Client: One tryptophan stands out in the site this nanobody is modelled against, on a strand with mostly nonpolar neighbours. The target is an SseB protein N-terminal domain-containing protein from Nocardiaceae.
Target sequence: MSDADGRGILRGEIAAFYAGFGQAEALQAAFRQAALFVPVTDDERISTSQVGGVDWLCAFTSIEEYARYMTARGYLAEDGIEADREYRYHTLSGWRLLDYAESCKQPTGIAVDIVGSTPMAFPPEVTE
Starting nanobody: QVQLVESGGGLVQAGGSLRLSCAASERTYLLHEMGWFRQAPGKEREFVAAIKLIVDDPDYADSVKGRFTISRDNNKNTISLQMNSLKPEDTAVYYCAARPFPYVELPLEDLDHWGQGTQVTVSS

Here is the predicted structure of the unmutated complex.
Amino acid sequence: MSDADGRGILRGEIAAFYAGFGQAEALQAAFRQAALFVPVTDDERISTSQVGGVDWLCAFTSIEEYARYMTARGYLAEDGIEADREYRYHTLSGWRLLDYAESCKQPTGIAVDIVGSTPMAFPPEVTE
Amino acid sequence: QVQLVESGGGLVQAGGSLRLSCAASERTYLLHEMGWFRQAPGKEREFVAAIKLIVDDPDYADSVKGRFTISRDNNKNTISLQMNSLKPEDTAVYYCAARPFPYVELPLEDLDHWGQGTQVTVSS
Repeated sequence: MSDADGRGILRGEIAAFYAGFGQAEALQAAFRQAALFVPVTDDERISTSQVGGVDWLCAFTSIEEYARYMTARGYLAEDGIEADREYRYHTLSGWRLLDYAESCKQPTGIAVDIVGSTPMAFPPEVTE
Repeated sequence: QVQLVESGGGLVQAGGSLRLSCAASERTYLLHEMGWFRQAPGKEREFVAAIKLIVDDPDYADSVKGRFTISRDNNKNTISLQMNSLKPEDTAVYYCAARPFPYVELPLEDLDHWGQGTQVTVSS
């Protein structure tokens, strides 16, 4: 069955946004429902990267997108052959990620498929 | 609006080195990618190097691979371009560029931002 995990629907809404006919509410809803791959550290904490005072959680709509990220970060071997190393990730829904981000002291956003051709940001609400 | 300020250009002898910097003035957390383009007299603007900020993932034009290094300074919201083994063919105006990170509230007309450029001249 196609979309029990919601990742396909989310990819579709992202594609619609890039094509210029996306609906903000539909994209947000698809994100909240999607079960995303989320990298974790060796001690099982969600990995983040900081840009401009905002912490970014990276999340992925597919194992392929996750692998692109791992290659870009230098965690995968150059020729694609790797010592039998497990990819460390959890599968978390978008609403779970948003809930986690709200609990963080730093402004925290979610970056989806950041190394792929259609990345999408879900930034924190930042007040001036 | 994001403003980009380049520095570090100048005159250098062939074989020498130069380091360019670019600072973004505001809202750097909304930037997906920053990088450098260059334009020599009588030529079209060409890609030199870029870096995806969140993942610290650089990309280079073939003509500069192994000679140029792009890097990001997390503490100063700046990127740098270290240019080694410079050749007269590298002579150009170097432009800093930034691409916004797409998100649901981003107006589609708020696309790439450009600096004013900094001259690099490599003498023979």
Numbers run sequentially along each chain. What meets that tryptophan at the outset?

Consultant: It is the target's Trp56, and two binder residues pack on it: Tyr29 in CDR1 and Ile54 in CDR2. Tyr29 also covers the target's Gly52, Val54 and Val126. Ile54 also covers Val51 and Ile114, and its backbone hydrogen-bonds to Ser49. In CDR3, Phe101 packs on the target's Ala111, Ile114, Pro119, Met120 and Ala121, while Val104 reaches the helix residues Ala24 and Leu27. The structures and the binding effects discussed here are plausible, but they are computed, not measured.

Client: Take Y29N/I54L first, one mutation in CDR1 and one in CDR2. How does that design compare with the start?

Consultant: Predicted affinity is lower, so the start remains the incumbent. Tyr29 gives up an aromatic ring that packs on the target's Val54 and Trp56, and asparagine is smaller and more polar, which probably suits that nonpolar patch less well. I54L keeps a nonpolar side chain of the same size. The new contacts are not modelled confidently, and the two effects can't be separated.

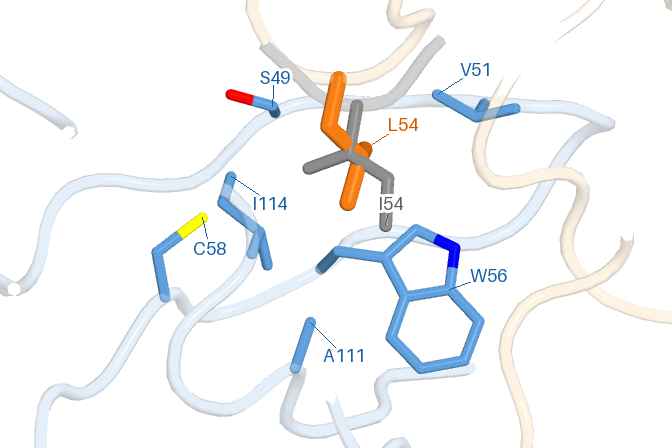
Close-up of I54L, with the old side chain in gray, the new one in orange and the target's Ser49, Val51, Trp56, Cys58, Ala111 and Ile114 in blue. Dashes in these pictures mark polar contacts in a single prediction; the text counts only contacts that most of the models share.

Client: Next is I54Q/Y103F, which puts an amide in CDR2 and removes a hydroxyl in CDR3.

Consultant: This is a much poorer predicted binder, and the incumbent stands. Ile54 sits against the target's Val51, Trp56 and Ile114, where a polar glutamine is likely to be a poor match. Tyr103 packs on the target's Ala121 and Pro123, and phenylalanine keeps the ring. The model is too uncertain to show where either new side chain settles, so the loss belongs to the pair.

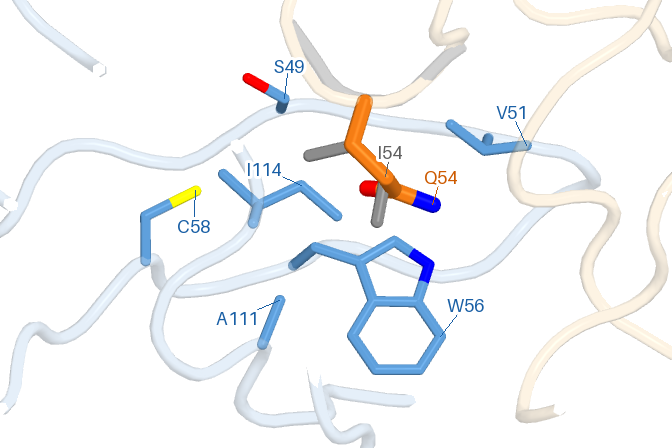
Close-up of I54Q laid onto the earlier design's pose, with the target's Ser49, Val51, Trp56, Cys58, Ala111 and Ile114.

Client: What about R27Y/Y29V, both in CDR1?

Consultant: The modelled interaction gets far weaker, and neither mutation is kept. Arg27 has no steady contact with the target to lose. Tyr29 does, on Gly52, Val54, Trp56 and Val126, and valine is probably too small to cover the same surface. That is an inference, since the variant's own contacts can't be read with confidence and Arg27 changes too.

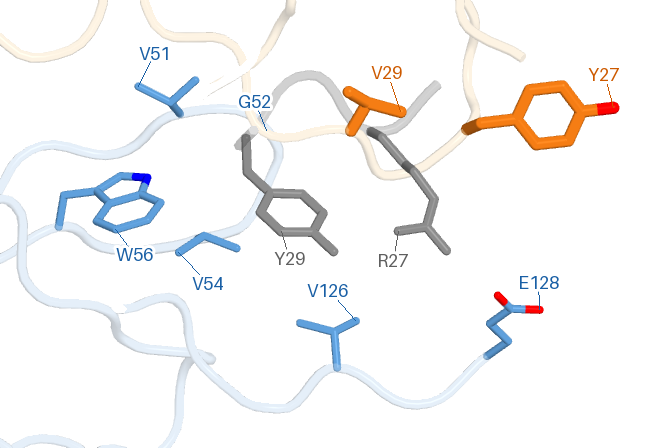
Close-up of Y29V and R27Y laid onto the earlier design's pose, with the target's Val51, Gly52, Val54, Trp56, Val126 and Glu128.

Client: Then I54M/F101S, pairing CDR2 with CDR3.

Consultant: The modelled interface deteriorates badly, so the incumbent is unchanged. Phe101 packs on five target residues, Ala111, Ile114, Pro119, Met120 and Ala121, and a small, polar serine probably can't replace that cover. Methionine at 54 is still nonpolar, so its share of the loss is harder to judge. No reliable contacts are available for either replacement.

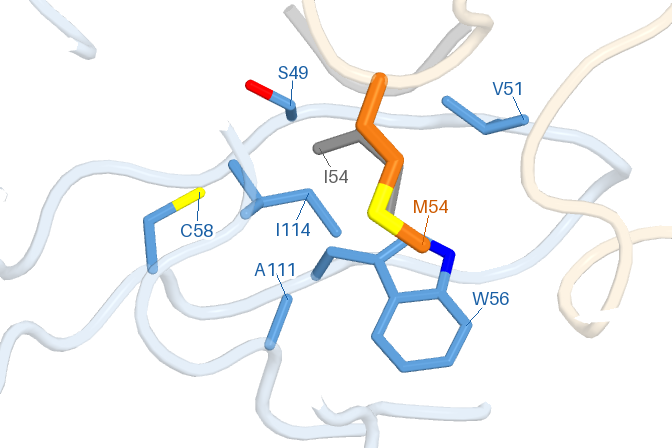
Close-up of I54M, with the target's Ser49, Val51, Trp56, Cys58, Ala111 and Ile114.

Client: Now R27H/L53F, in CDR1 and CDR2.

Consultant: Predicted affinity drops, though less severely than in the design just before, and the incumbent stays. Leu53 packs on a single target residue, Val51. Phenylalanine is also nonpolar but bulkier, and it may not fit as neatly there. Arg27 again starts without a steady target contact. The pose is too unsure to say what either new residue does.

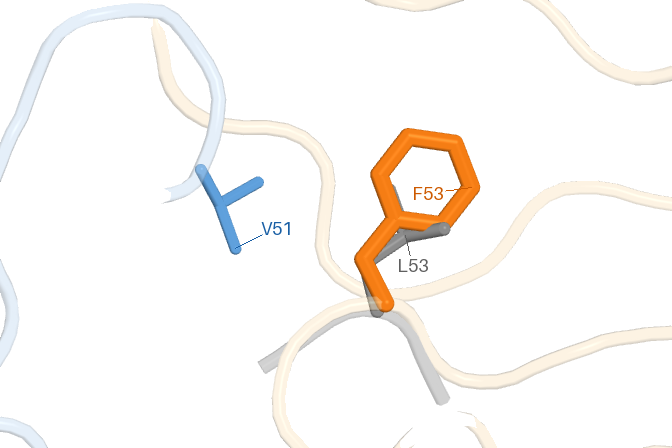
Close-up of L53F, with the target's Val51.

Client: I54S/Y103F brings back the CDR3 mutation Y103F, this time with serine in CDR2.

Consultant: Once more the design is a much poorer predicted binder, and it is set aside. Serine is both smaller and more polar than isoleucine, so it likely leaves the target's Val51, Trp56 and Ile114 less well covered. Because Y103F is present in both designs that carry it, its own effect remains hidden, and the new contacts can't be trusted here either.

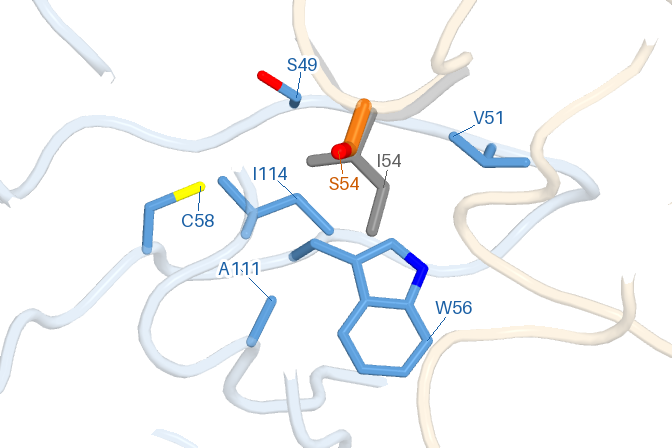
Close-up of I54S laid onto the earlier design's pose, with the target's Ser49, Val51, Trp56, Cys58, Ala111 and Ile114.

Client: R27N/Y29F leaves an aromatic ring at position 29. Does that hold up?

Consultant: No, the modelled interaction gets weaker, and the incumbent keeps both original residues. Phenylalanine preserves the ring that faces the target's Val54 and Trp56 and loses only the hydroxyl, yet Tyr29 is listed with packing contacts alone. The contacts therefore don't explain the result, and R27N may contribute. The variant's own pose is not clear enough to help.

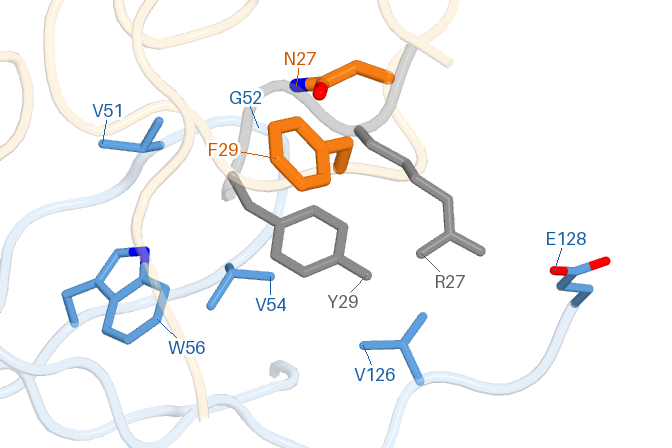
Close-up of Y29F and R27N laid onto the earlier design's pose, with the target's Val51, Gly52, Val54, Trp56, Val126 and Glu128.

Client: How does T28Y/L53M do, with a larger residue in CDR1 and a more flexible one in CDR2?

Consultant: It is a poorer predicted binder than the incumbent, which stands. Thr28 only grazes the target's Val51 and Gly52, and Tyr28 makes no steady contact at all, so the added size brings nothing visible. Met53 holds Val51 more loosely than Leu53 does. Elsewhere, binder Leu30 gains Trp56, but Tyr29 loses Gly52 and Asp57 loses Ala72. The thinner contact overall may account for the drop.

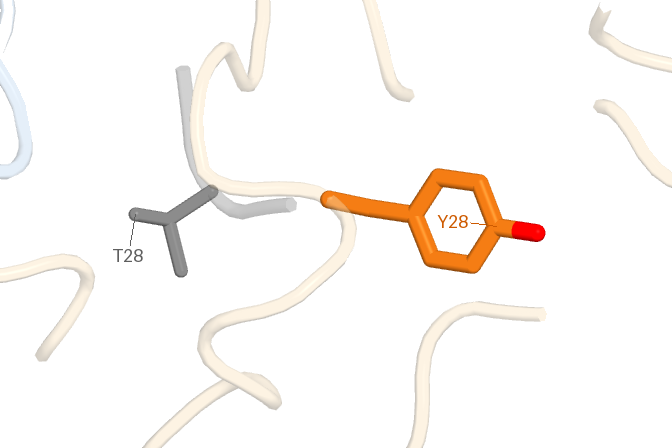
Close-up of T28Y, with the old binder laid onto the new pose and no target residue close enough to be drawn.

Client: And H32F/L53I, again CDR1 with CDR2?

Consultant: Predicted affinity falls, and the incumbent is retained. Oddly, the direct contacts survive: Phe32 still packs on the target's Ile114 and Pro119, as His32 does, and Ile53 still packs on Val51. Val104 even gains the target's Gln28 and Phe122. Only Tyr29's packing on Gly52 disappears, which seems little to go on, so the contacts don't really explain the loss.

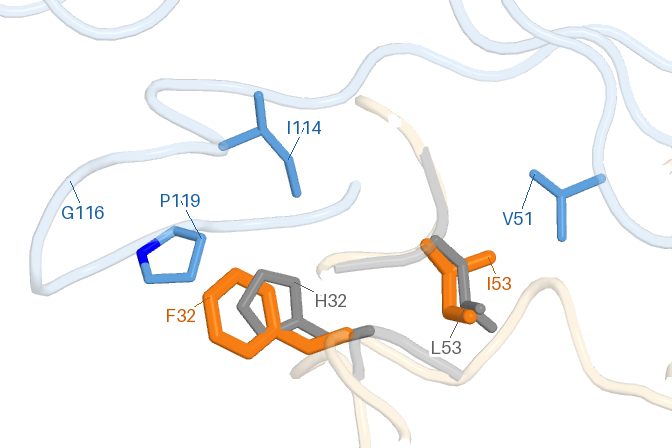
Close-up of H32F and L53I, with the target's Val51, Ile114, Gly116 and Pro119.

Client: Consider D57S/P107M, which removes a charge in CDR2 and swaps a proline in CDR3.

Consultant: The modelled interface improves, and this design becomes the incumbent, so Ser57 and Met107 carry forward. Asp57 packs on the target's Ala72, while Ser57 touches it only lightly. One possible reason for the gain is that a neutral side chain sits more easily beside nonpolar alanine than a charged one. Position 107 has no steady target contact before or after, and the pair can't be split.

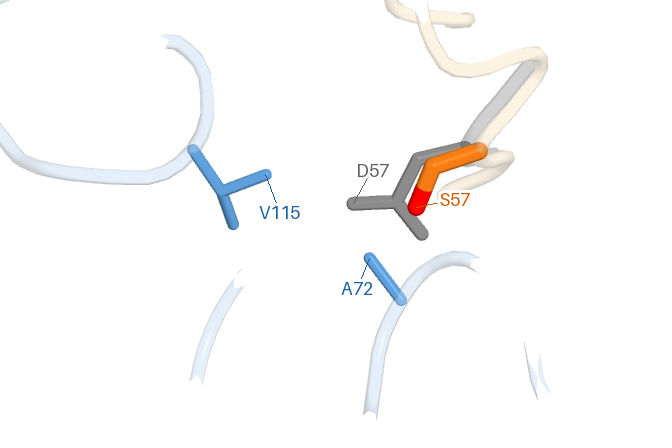
Close-up of D57S, with the target's Ala72 and Val115.

Client: On top of those two, H32Y/F101L changes CDR1 and CDR3.

Consultant: Predicted affinity is higher again. The new incumbent carries H32Y, F101L, D57S and P107M. Tyr32 keeps the packing on the target's Ile114 and Pro119, and its side chain adds a hydrogen bond to the backbone of Ile114. Leu101 gives up Ala111, Ile114, Pro119 and Met120, keeps Ala121 and picks up Trp56. Tyrosine's mix of ring and polar hydroxyl plausibly helps, but the leucine arrives with it, so neither earns sole credit.

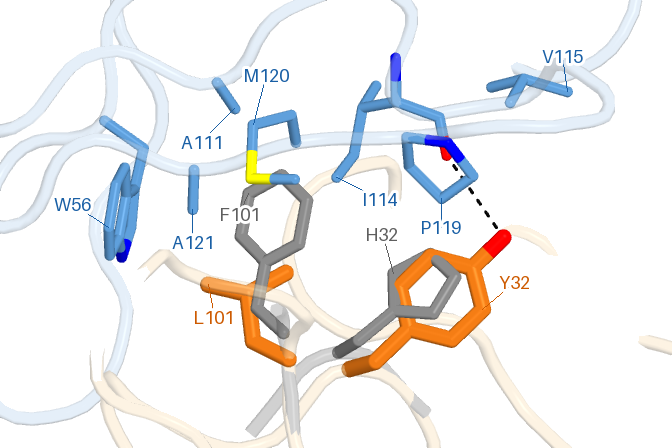
Close-up of F101L and H32Y, with the target's Trp56, Ala111, Ile114, Val115, Pro119, Met120 and Ala121.

Client: Against that incumbent, what does Y29L/P102L do?

Consultant: It weakens the modelled interaction greatly, and the incumbent holds. In the incumbent, Tyr29 packs on the target's Val54 and Val126, and its backbone hydrogen-bonds to Trp56. Leucine is nonpolar but lacks the aromatic ring, which may matter. Pro102 packs on the target's Tyr18 and shares a backbone-to-backbone hydrogen bond with Ala121. What becomes of these contacts can't be read reliably.

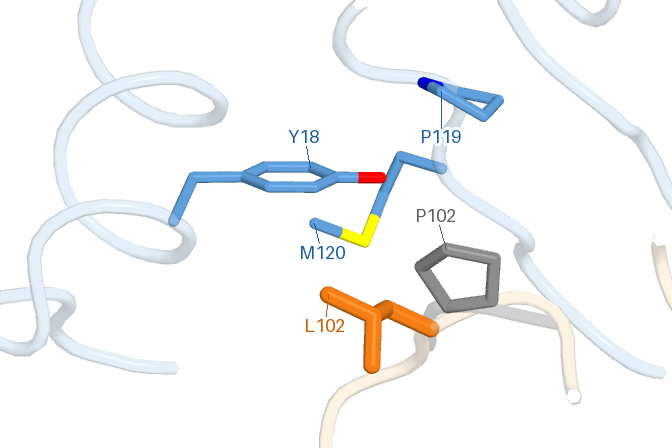
Close-up of P102L, with the target's Tyr18, Pro119 and Met120.

Client: Y29M/V104L tries another nonpolar residue at 29 and lengthens the one at 104.

Consultant: This too is a far poorer predicted binder, and nothing is carried over. Met29 has no steady target contact, so everything Tyr29 provides is gone. Leu104 keeps the target's Ala24 but trades Leu27 for Gln28, a polar neighbour that probably offers a nonpolar side chain less. Nearby, Leu30 moves from Pro123 to Trp56, and Leu101 leaves Trp56 for Ile114 and Pro119.

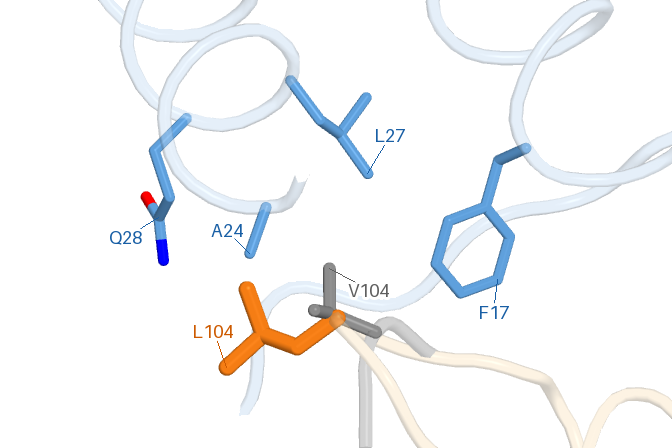
Close-up of V104L, with the target's Phe17, Ala24, Leu27 and Gln28.

Client: L53R/P102L puts a positive charge in CDR2 and repeats the leucine at 102.

Consultant: Predicted affinity is much lower, and the incumbent remains. Leu53 packs on the target's Val51, and a charged arginine is likely to be a poor partner for that nonpolar side chain. P102L is present in both of its designs alongside another mutation, so its own cost stays unknown. Neither new side chain has a dependable placement.

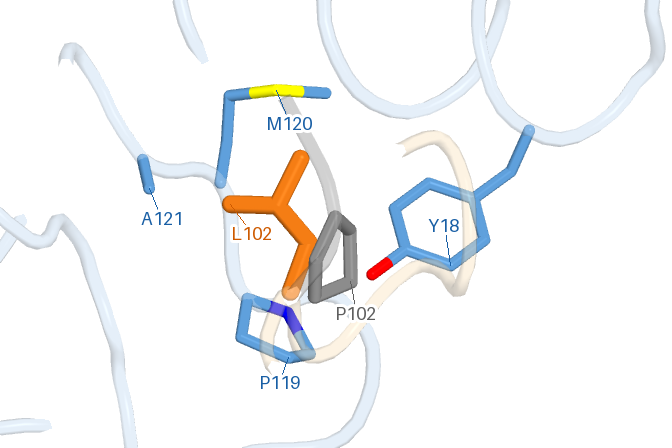
Close-up of P102L laid onto the earlier design's pose, with the target's Tyr18, Pro119, Met120 and Ala121.

Client: What of L30V/V104M, one side chain shortened and one lengthened?

Consultant: The modelled interface deteriorates sharply, so the incumbent stays put. Met104 actually gains contacts, adding the target's Phe17 and Gln28 to Ala24 and Leu27. But the smaller Val30 loses Pro123 and merely brushes Ala121, while Tyr29 loses both its backbone hydrogen bond to Trp56 and its packing on Val126. Those losses may outweigh the gains, which include Ile54 on Val51 and Leu101 on Ile114 and Pro119.

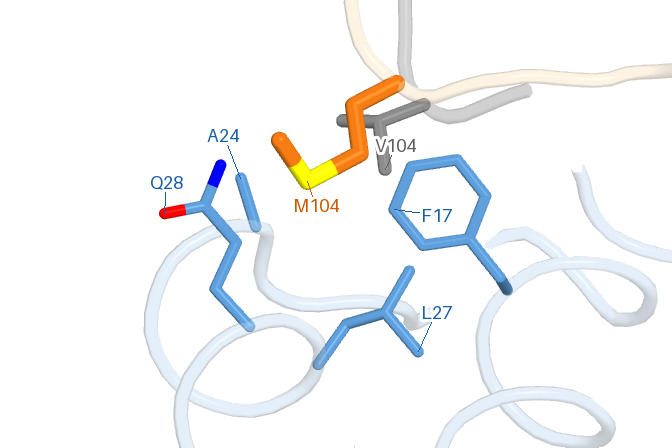
Close-up of V104M, with the target's Phe17, Ala24, Leu27 and Gln28.

Client: Y29P/V104G?

Consultant: Expect much weaker binding from this one, on the model's account; the incumbent is kept. Pro29 makes no steady target contact. Glycine has no side chain, so Gly104 only skims the target's Phe17, Ala24, Leu27, Met120 and Ala121, and the loss of nonpolar bulk probably hurts. Leu30 gains Trp56, and Leu101 swaps Trp56 for Ile114 and Pro119, without rescuing the design.

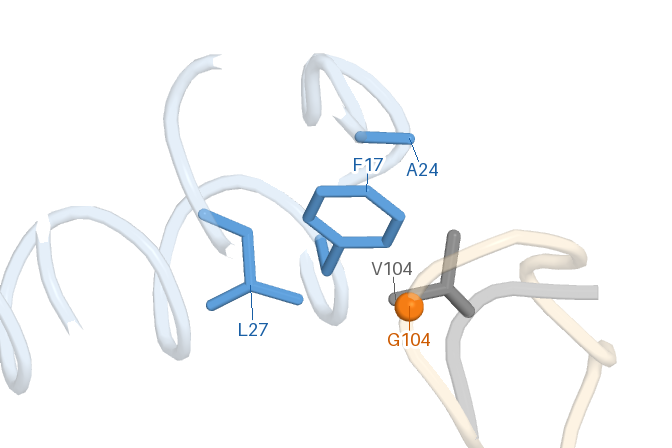
Close-up of V104G, with the target's Phe17, Ala24 and Leu27.

Client: And L30I/I54F, with a ring in CDR2?

Consultant: The prediction is a much poorer binder, and the incumbent is unchanged. The nanobody settles into a shifted pose. Phe54 keeps the target's Ile114 and packs on Ser49, Tyr69 and Arg73, but loses Trp56 and the backbone hydrogen bond to Ser49. Ile30 turns from Pro123 to Trp56, and Tyr29 loses Val54, Trp56 and Val126. Phenylalanine's larger size may force the shift, though L30I could contribute.

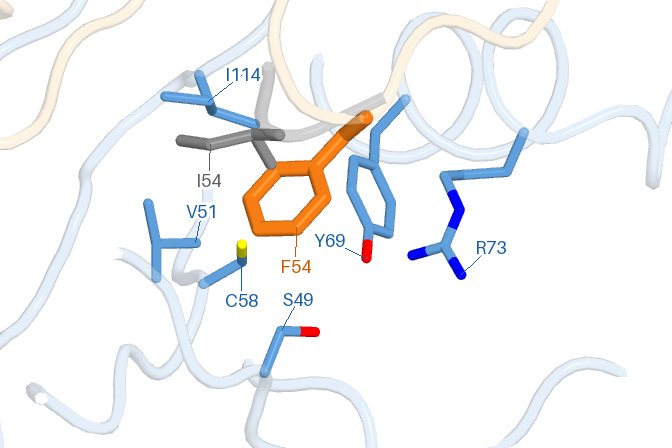
Close-up of I54F, with the old binder laid onto the new pose and the target's Ser49, Val51, Cys58, Tyr69, Arg73 and Ile114.

Client: So which design comes out best overall?

Consultant: The one carrying H32Y, D57S, F101L and P107M. It is predicted to bind far better than the start, with moderate confidence in its modelled interface.
Best design: QVQLVESGGGLVQAGGSLRLSCAASERTYLLYEMGWFRQAPGKEREFVAAIKLIVDSPDYADSVKGRFTISRDNNKNTISLQMNSLKPEDTAVYYCAARPLPYVELMLEDLDHWGQGTQVTVSS

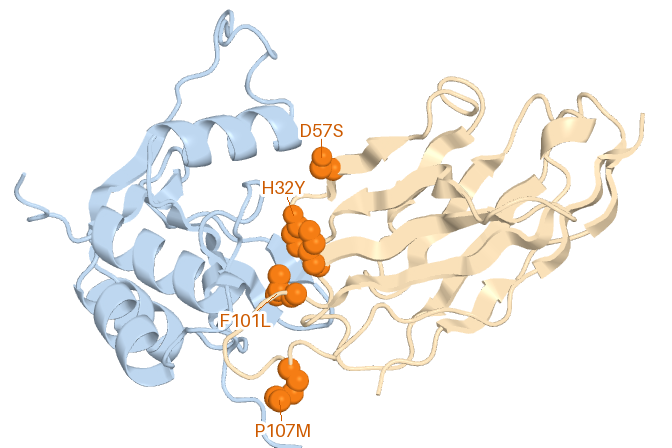
The whole final complex, with the target in pale blue, the binder in pale orange and the side chains that differ from the start as orange spheres.

Client: What, then, does this target want from a binder?

Consultant: The predictions favor a largely nonpolar surface with a few well-placed polar groups. Every design pairs two mutations, so each lesson about a single position is tentative.

In CDR1, keep Tyr29 against the target's Val54, Trp56 and Val126; asparagine, valine, phenylalanine, leucine, methionine and proline all appear in weaker designs. Keep Leu30 by Pro123. At 32, favor tyrosine, which packs on Ile114 and Pro119 and hydrogen-bonds to the Ile114 backbone.

In CDR2, keep Ile54 near Trp56 and Ile114: polar, longer and aromatic replacements all come with losses. Leu53 suits Val51 better than any tested alternative, and a small neutral serine at 57 looks preferable to aspartate beside Ala72.

In CDR3, favor leucine at 101, touching Trp56 and Ala121, and avoid serine there. Keep Pro102 by Tyr18 and Ala121, and Tyr103 by Ala121 and Pro123. A mid-sized nonpolar valine at 104 fits Ala24 and Leu27, whereas glycine, leucine and methionine all sit in much weaker designs. Above all, don't judge by contact alone: Met104 gains neighbours in a design that loses badly.